The target is a low-complexity protein from Cyanophyceae, possibly a single domain of it.

Target sequence: MNGDMLLELYAKGERDFSFANLRGVNLSEVNLCGAIFTRADLVGANLTRTNLWGAKLNETDLTGATLWRANLVGATLHRAILNGAILIRANISQVDLQEAFLMRTDLRLADLTGANLTGANLTGSDLRYANLRLADMTGANLQLADFTGASLAETNLLQTNLIGESSQRRH

Starting nanobody sequence, numbered sequentially: QLQLVESGGGLVQAGGSMRLSCAASGTISNLPVGWHRQAPGKQRELVAKIVEGFTGYDDSVKGRFTISRDNTKNTVYLQMNSLKVEDTAVYYCAARRPTDAEYDYWGQGTQVTVSS

All structures and binding outcomes here are computational estimates, and none has been measured.

## Trial 1: Positions 52 and 98

What does Glu52Gly/Pro98Leu, in CDR2 and CDR3, do to the starting nanobody?

Prediction: The variant binds more weakly in the model, so the start remains the parent sequence. Glu52 forms a salt bridge with target Lys12, while Pro98 grazes target Gly13 and Glu14. Glycine cannot keep that bridge, but the variant has no reliable placement, and neither mutation can be blamed alone.

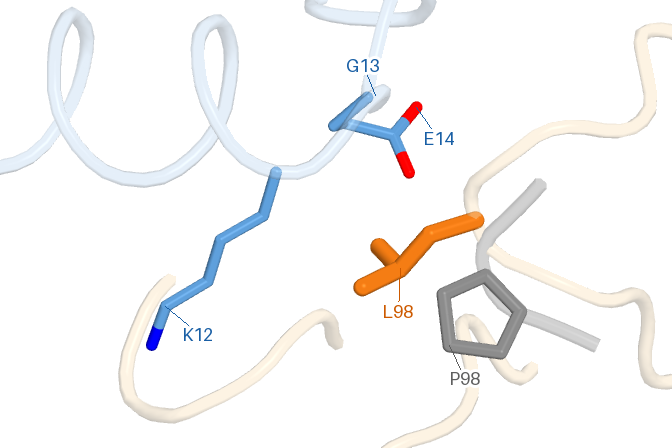
Pro98Leu, with the old side chain in gray, the new one in orange, and target Lys12, Gly13 and Glu14 in blue. These views use one predicted model apiece and draw its polar contacts as dashes; the text follows the consensus of the predictions, so the two can differ.

## Trial 2: Position 56

What happens when Gly56Ala adds a methyl group to CDR2?

Prediction: The variant is predicted to bind more tightly and becomes the parent sequence. Glycine hardly reaches target Phe19, whereas alanine packs against it, probably filling a small gap beside the ring. Binder Phe54 also gains contact with target Met5.

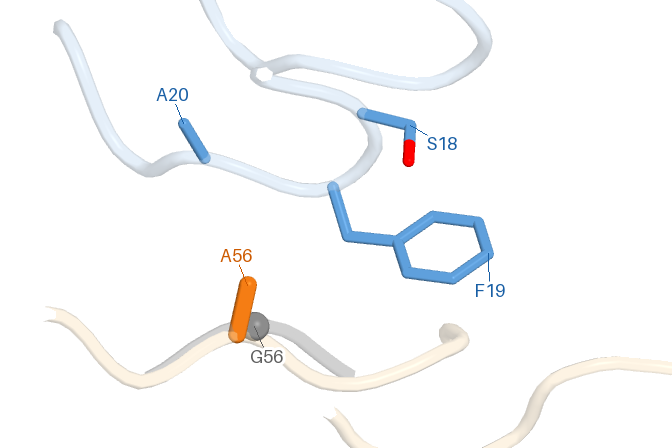
Gly56Ala beside target Ser18, Phe19 and Ala20.

## Trial 3: Position 52

How does Glu52Leu, which trades charge for hydrophobicity, fare?

Prediction: It comes out far behind in the prediction and is dropped. Glu52 rests against Leu9 and pairs with Lys12, both in a helical part of the target. Leucine could suit the former but offers no charge to the latter, which may explain why no convincing complex emerges.

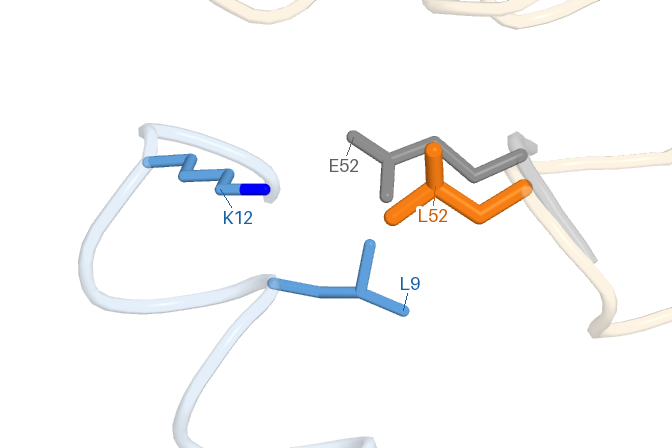
Glu52Leu with target Leu9 and Lys12.

## Trial 4: Positions 98 and 101

What comes of placing two leucines in CDR3 with Pro98Leu/Ala101Leu?

Prediction: Computed affinity rises, and both mutations join the parent sequence. Pro98 only skims target Lys12, Gly13 and Glu14, while Leu98 packs against Glu14. Ala101 has no steady partner, while Leu101 reaches target Ile36. Elsewhere, binder Val51 gains contact with target Leu9, and binder Phe54 loses target Met5. The larger side chains plausibly bury more surface, though their contributions cannot be separated.

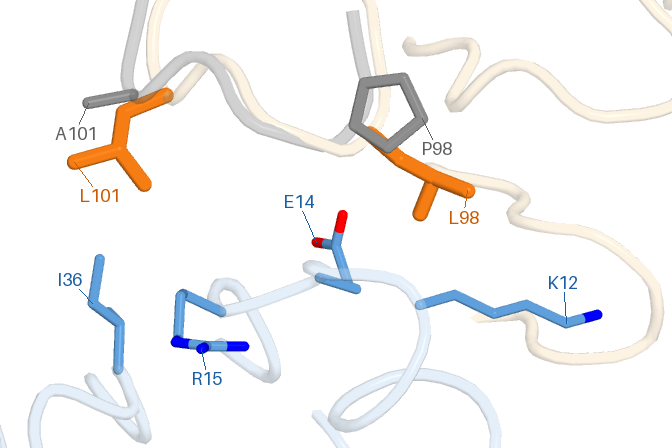
Pro98Leu/Ala101Leu with target Lys12, Glu14, Arg15 and Ile36.

## Trial 5: Position 52

What is the effect of a flexible, neutral side chain, as in Glu52Met?

Prediction: The mutation is expected to reduce affinity and is not kept. Methionine lies against target Leu9 and Lys12, the same partners as glutamate, but makes no salt bridge. Packing alone apparently cannot replace the charge pair.

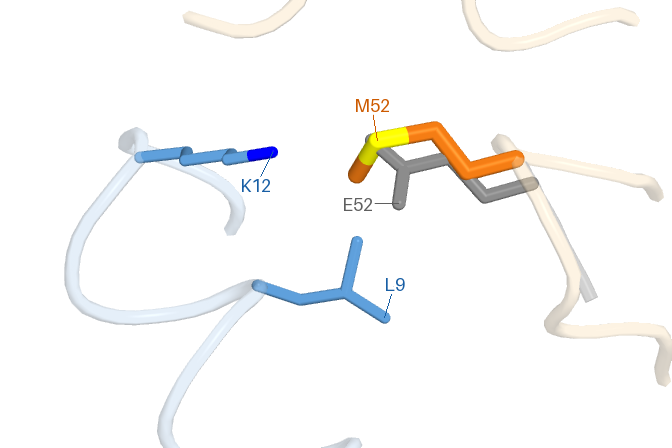
Glu52Met beside target Leu9 and Lys12.

## Trial 6: Positions 52 and 96

How does Glu52Tyr/Arg96Lys compare with the parent sequence?

Prediction: It is predicted to bind far worse and is set aside. Tyrosine removes the charge facing target Lys12. Lysine stays positive but lacks the broad guanidinium group with which Arg96 pairs with target Glu14. The variant's position is uncertain, and either change could be responsible.

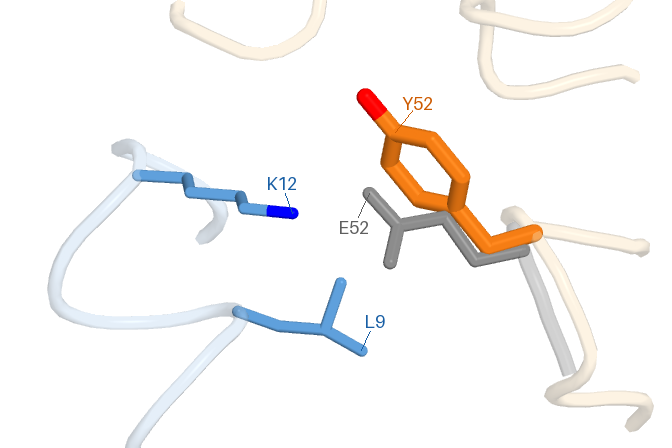
Glu52Tyr near target Leu9 and Lys12.

## Trial 7: Positions 32 and 56

What follows from Pro32Lys/Ala56Phe, in CDR1 and CDR2?

Prediction: Modelled affinity falls sharply, and the parent sequence stays. Pro32 brushes target Glu14, and Ala56 sits against target Phe19. Lysine might in principle attract the glutamate, while phenylalanine may be too large for alanine's space. With both changed and no dependable bound structure, the cause remains open.

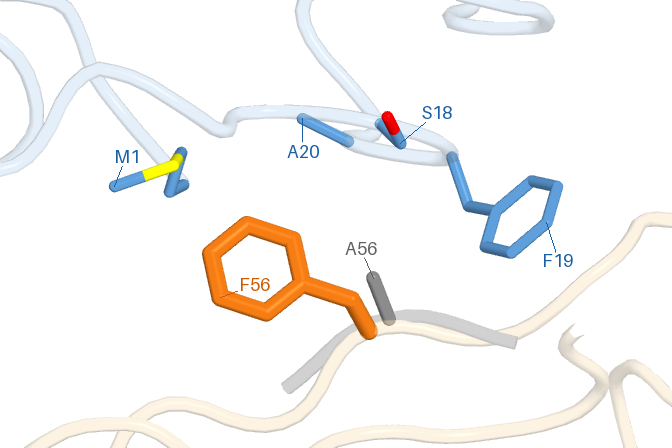
Ala56Phe among target Met1, Ser18, Phe19 and Ala20.

## Trial 8: Position 57

What does removing an aromatic ring from CDR2 with Tyr57Leu do?

Prediction: Computed affinity is about the same, and the parent sequence keeps tyrosine. Both side chains make only glancing contact with target Phe19, so the ring seems to add little to the interface.

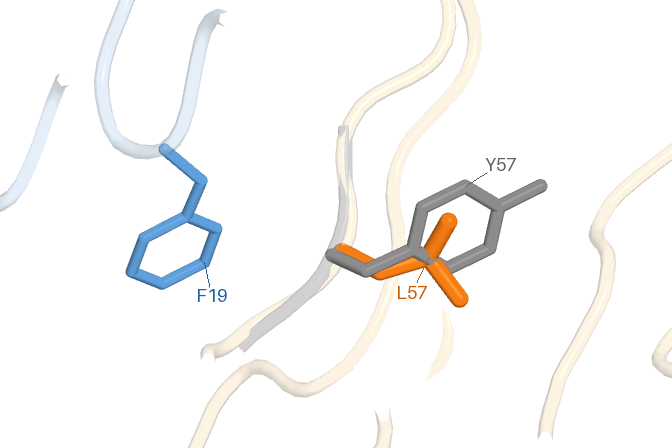
Tyr57Leu next to target Phe19.

## Trial 9: Positions 51 and 57

How does the nanobody respond when Val51Ala/Tyr57Thr shrinks two CDR2 residues?

Prediction: It is predicted to bind much more weakly, so neither mutation is kept. Val51 packs against target Leu9, whereas Tyr57 scarcely meets target Phe19. The variant finds no clear binding position. Shortening valine is the likelier cause, although threonine may contribute.

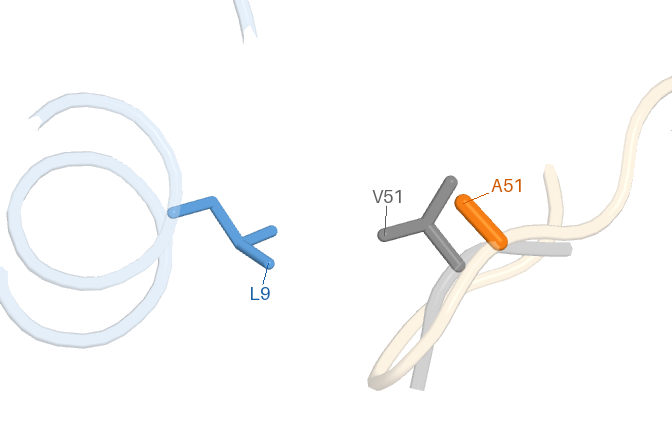
Val51Ala beside target Leu9.

## Trial 10: Position 54

What happens with Phe54Val, a smaller hydrophobic residue in CDR2?

Prediction: The variant comes out far behind in the prediction, and phenylalanine stays. Its ring contacts target Met1, Leu9, Phe17 and Ala20, a nonpolar patch spanning helix and loops. Valine is probably too short to cover it, and the complex is no longer modelled reliably.

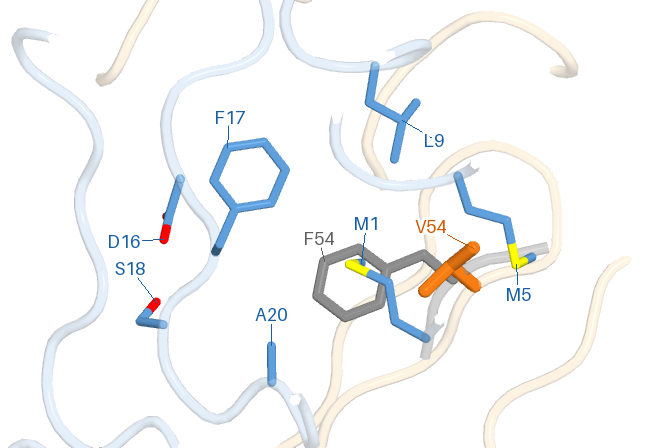
Phe54Val among target Met1, Met5, Leu9, Asp16, Phe17, Ser18 and Ala20.

## Trial 11: Position 56

What does a longer aliphatic side chain, Ala56Leu, bring?

Prediction: It is expected to reduce affinity greatly and is discarded. Alanine fits against target Phe19, but leucine leaves the nanobody without a well-defined placement. Since alanine also outranks glycine, the site seems to have room for a methyl group and little more.

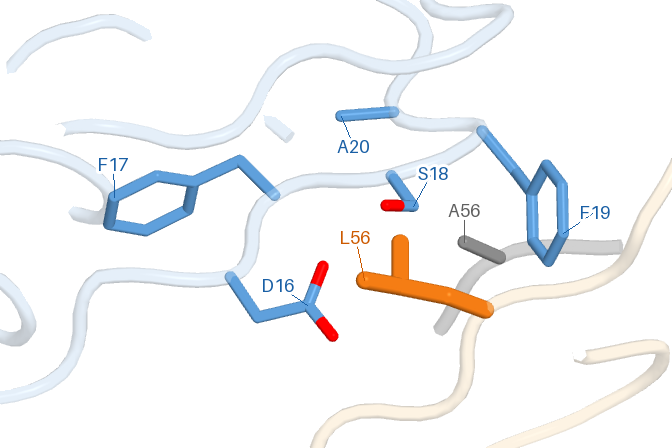
Ala56Leu with target Asp16, Phe17, Ser18, Phe19 and Ala20.

## Trial 12: Position 52

How does Glu52Gly fare as a single mutation?

Prediction: Modelled affinity falls steeply, so glutamate remains. Glycine has no side chain to pack against target Leu9 or pair with target Lys12, and no trustworthy complex results. Added backbone flexibility may matter, but lost negative charge is common to every replacement tried here.

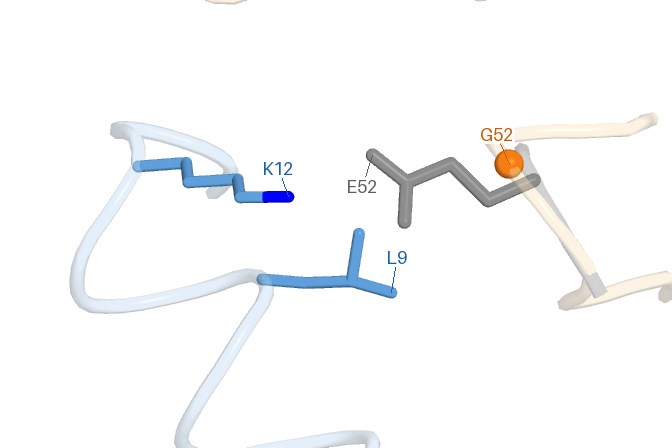
Glu52Gly near target Leu9 and Lys12.

## Trial 13: Positions 49 and 99

What is the result of Lys49Phe/Thr99Asp, in CDR2 and CDR3?

Prediction: The variant is predicted to bind far worse and is not carried forward. Lys49 forms a salt bridge with target Asp16 and hydrogen bonds to the Asp16 and Ser18 backbone and the Ser18 side chain. Thr99 merely grazes target Gly13. Phenylalanine cannot make lysine's bonds, so it is the stronger suspect, but the mutations come together and the variant's placement is unresolved.

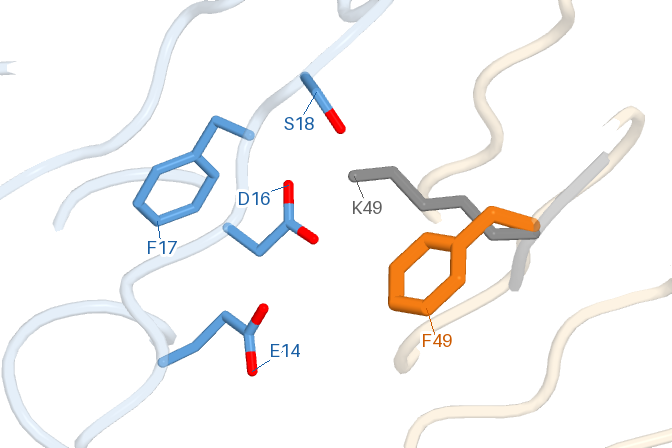
Lys49Phe, laid onto the parent sequence's pose, with target Glu14, Asp16, Phe17 and Ser18.

## Trial 14: Position 51

Where does Val51Gly rank?

Prediction: It comes out far behind in the prediction, and valine is retained. Glycine removes the side chain that meets target Leu9, and no clear binding arrangement remains. As with Val51Ala/Tyr57Thr, this suggests a need for hydrophobic bulk, either for that contact or to support CDR2.

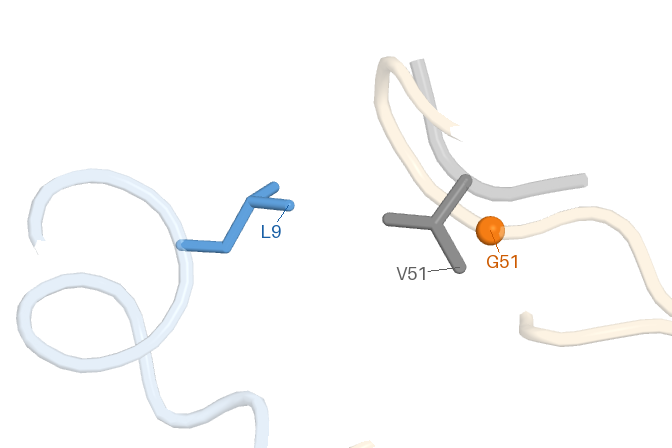
Val51Gly next to target Leu9.

## Trial 15: Position 32

What does Pro32Ala do in CDR1?

Prediction: It is expected to enhance affinity and enters the parent sequence. Alanine, like proline, only brushes target Glu14, and binder Leu101 loses its contact with target Ile36. These contacts do not explain the gain.

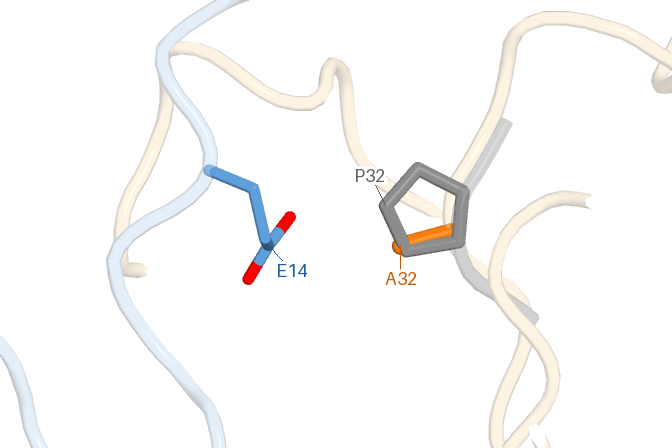
Pro32Ala near target Glu14.

## Trial 16: Position 96

What happens when Arg96Ala trims a CDR3 side chain?

Prediction: The variant is predicted to bind much more weakly and is dropped. Alanine cannot form arginine's salt bridge with target Glu14, a likely reason the nanobody no longer settles convincingly on the target.

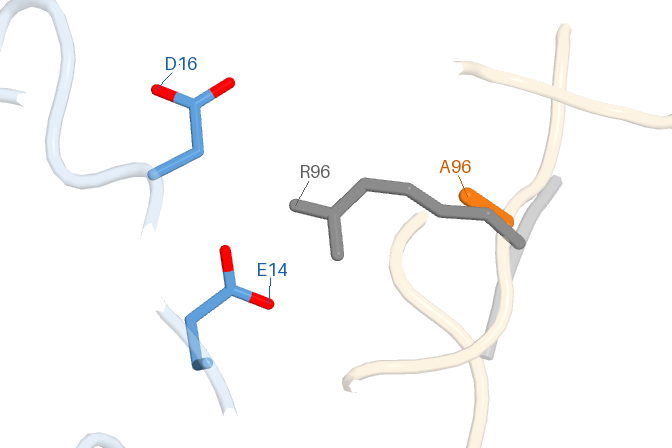
Arg96Ala with target Glu14 and Asp16.

## Trial 17: Position 96

How does a polar ring, introduced by Arg96His, compare with arginine?

Prediction: Computed affinity again falls sharply, and arginine stays. Histidine is shorter and mostly uncharged at neutral pH, so it probably cannot maintain the bridge to target Glu14. Its bound arrangement is uncertain too.

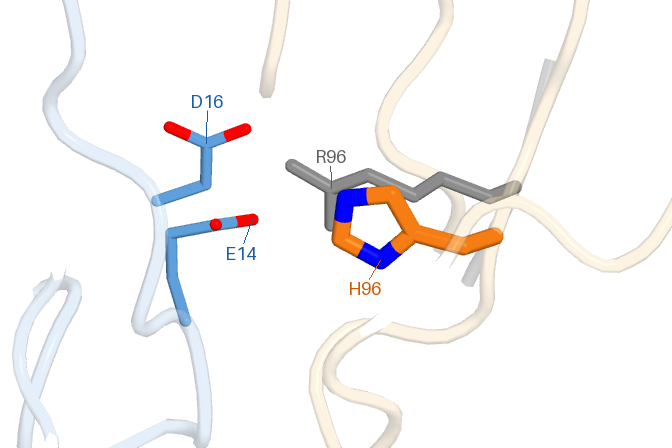
Arg96His beside target Glu14 and Asp16.

## Trial 18: Position 99

What comes of another CDR3 leucine, Thr99Leu?

Prediction: The variant is predicted to bind far worse, leaving the parent sequence unchanged. Threonine lightly touches target Lys12 and Gly13, while leucine packs against Gly13. The contacts do not account for the loss, and closer packing evidently does not guarantee a better prediction.

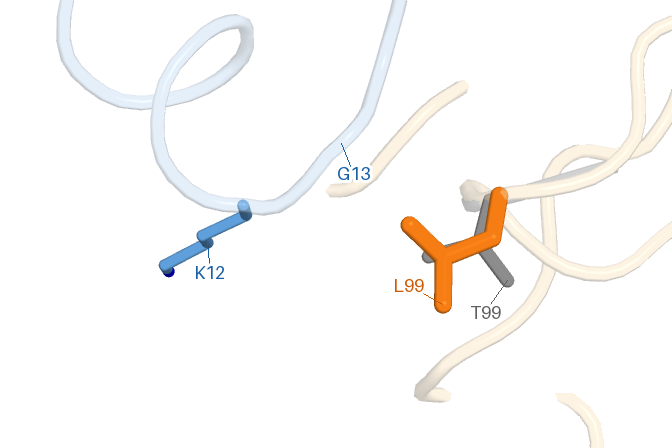
Thr99Leu near target Lys12 and Gly13.

## What the predictions favor

The best design carries Pro32Ala/Gly56Ala/Pro98Leu/Ala101Leu. It is predicted to bind far better than the start, with moderate confidence in the modelled interface.

Final sequence: QLQLVESGGGLVQAGGSMRLSCAASGTISNLAVGWHRQAPGKQRELVAKIVEGFTAYDDSVKGRFTISRDNTKNTVYLQMNSLKVEDTAVYYCAARRLTDLEYDYWGQGTQVTVSS

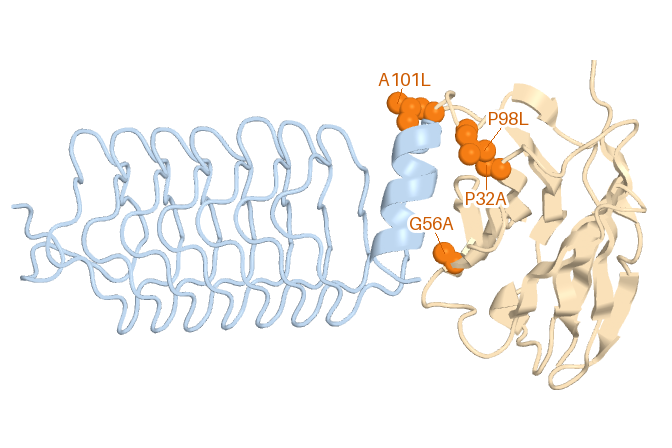
The final complex, with the target in pale blue, the binder in pale orange and side chains that differ from the start as orange spheres.

The predictions favor a binder that complements the target's charges: Glu52 for target Lys12, Arg96 for target Glu14, and Lys49 for target Asp16 and the nearby backbone. Binder Asp58 also pairs with target Arg39, though no trial tests it.

They also favor hydrophobic side chains sized to their sites. Val51 meets target Leu9, the large ring of Phe54 covers target Met1, Leu9, Phe17 and Ala20, and small Ala56 joins binder Leu46 and Asp58 around target Phe19. Leucines at binder positions 98 and 101 are favored as a pair, although only Leu98 still packs on the target, at Lys12 and Glu14. Alanine is preferred to proline at binder position 32 for reasons that remain unclear.

The binder changes to avoid, by these predictions, are removing the charge at 52, 96 or probably 49, shrinking 51 or 54, placing a bulky residue at 56, and putting leucine at 99.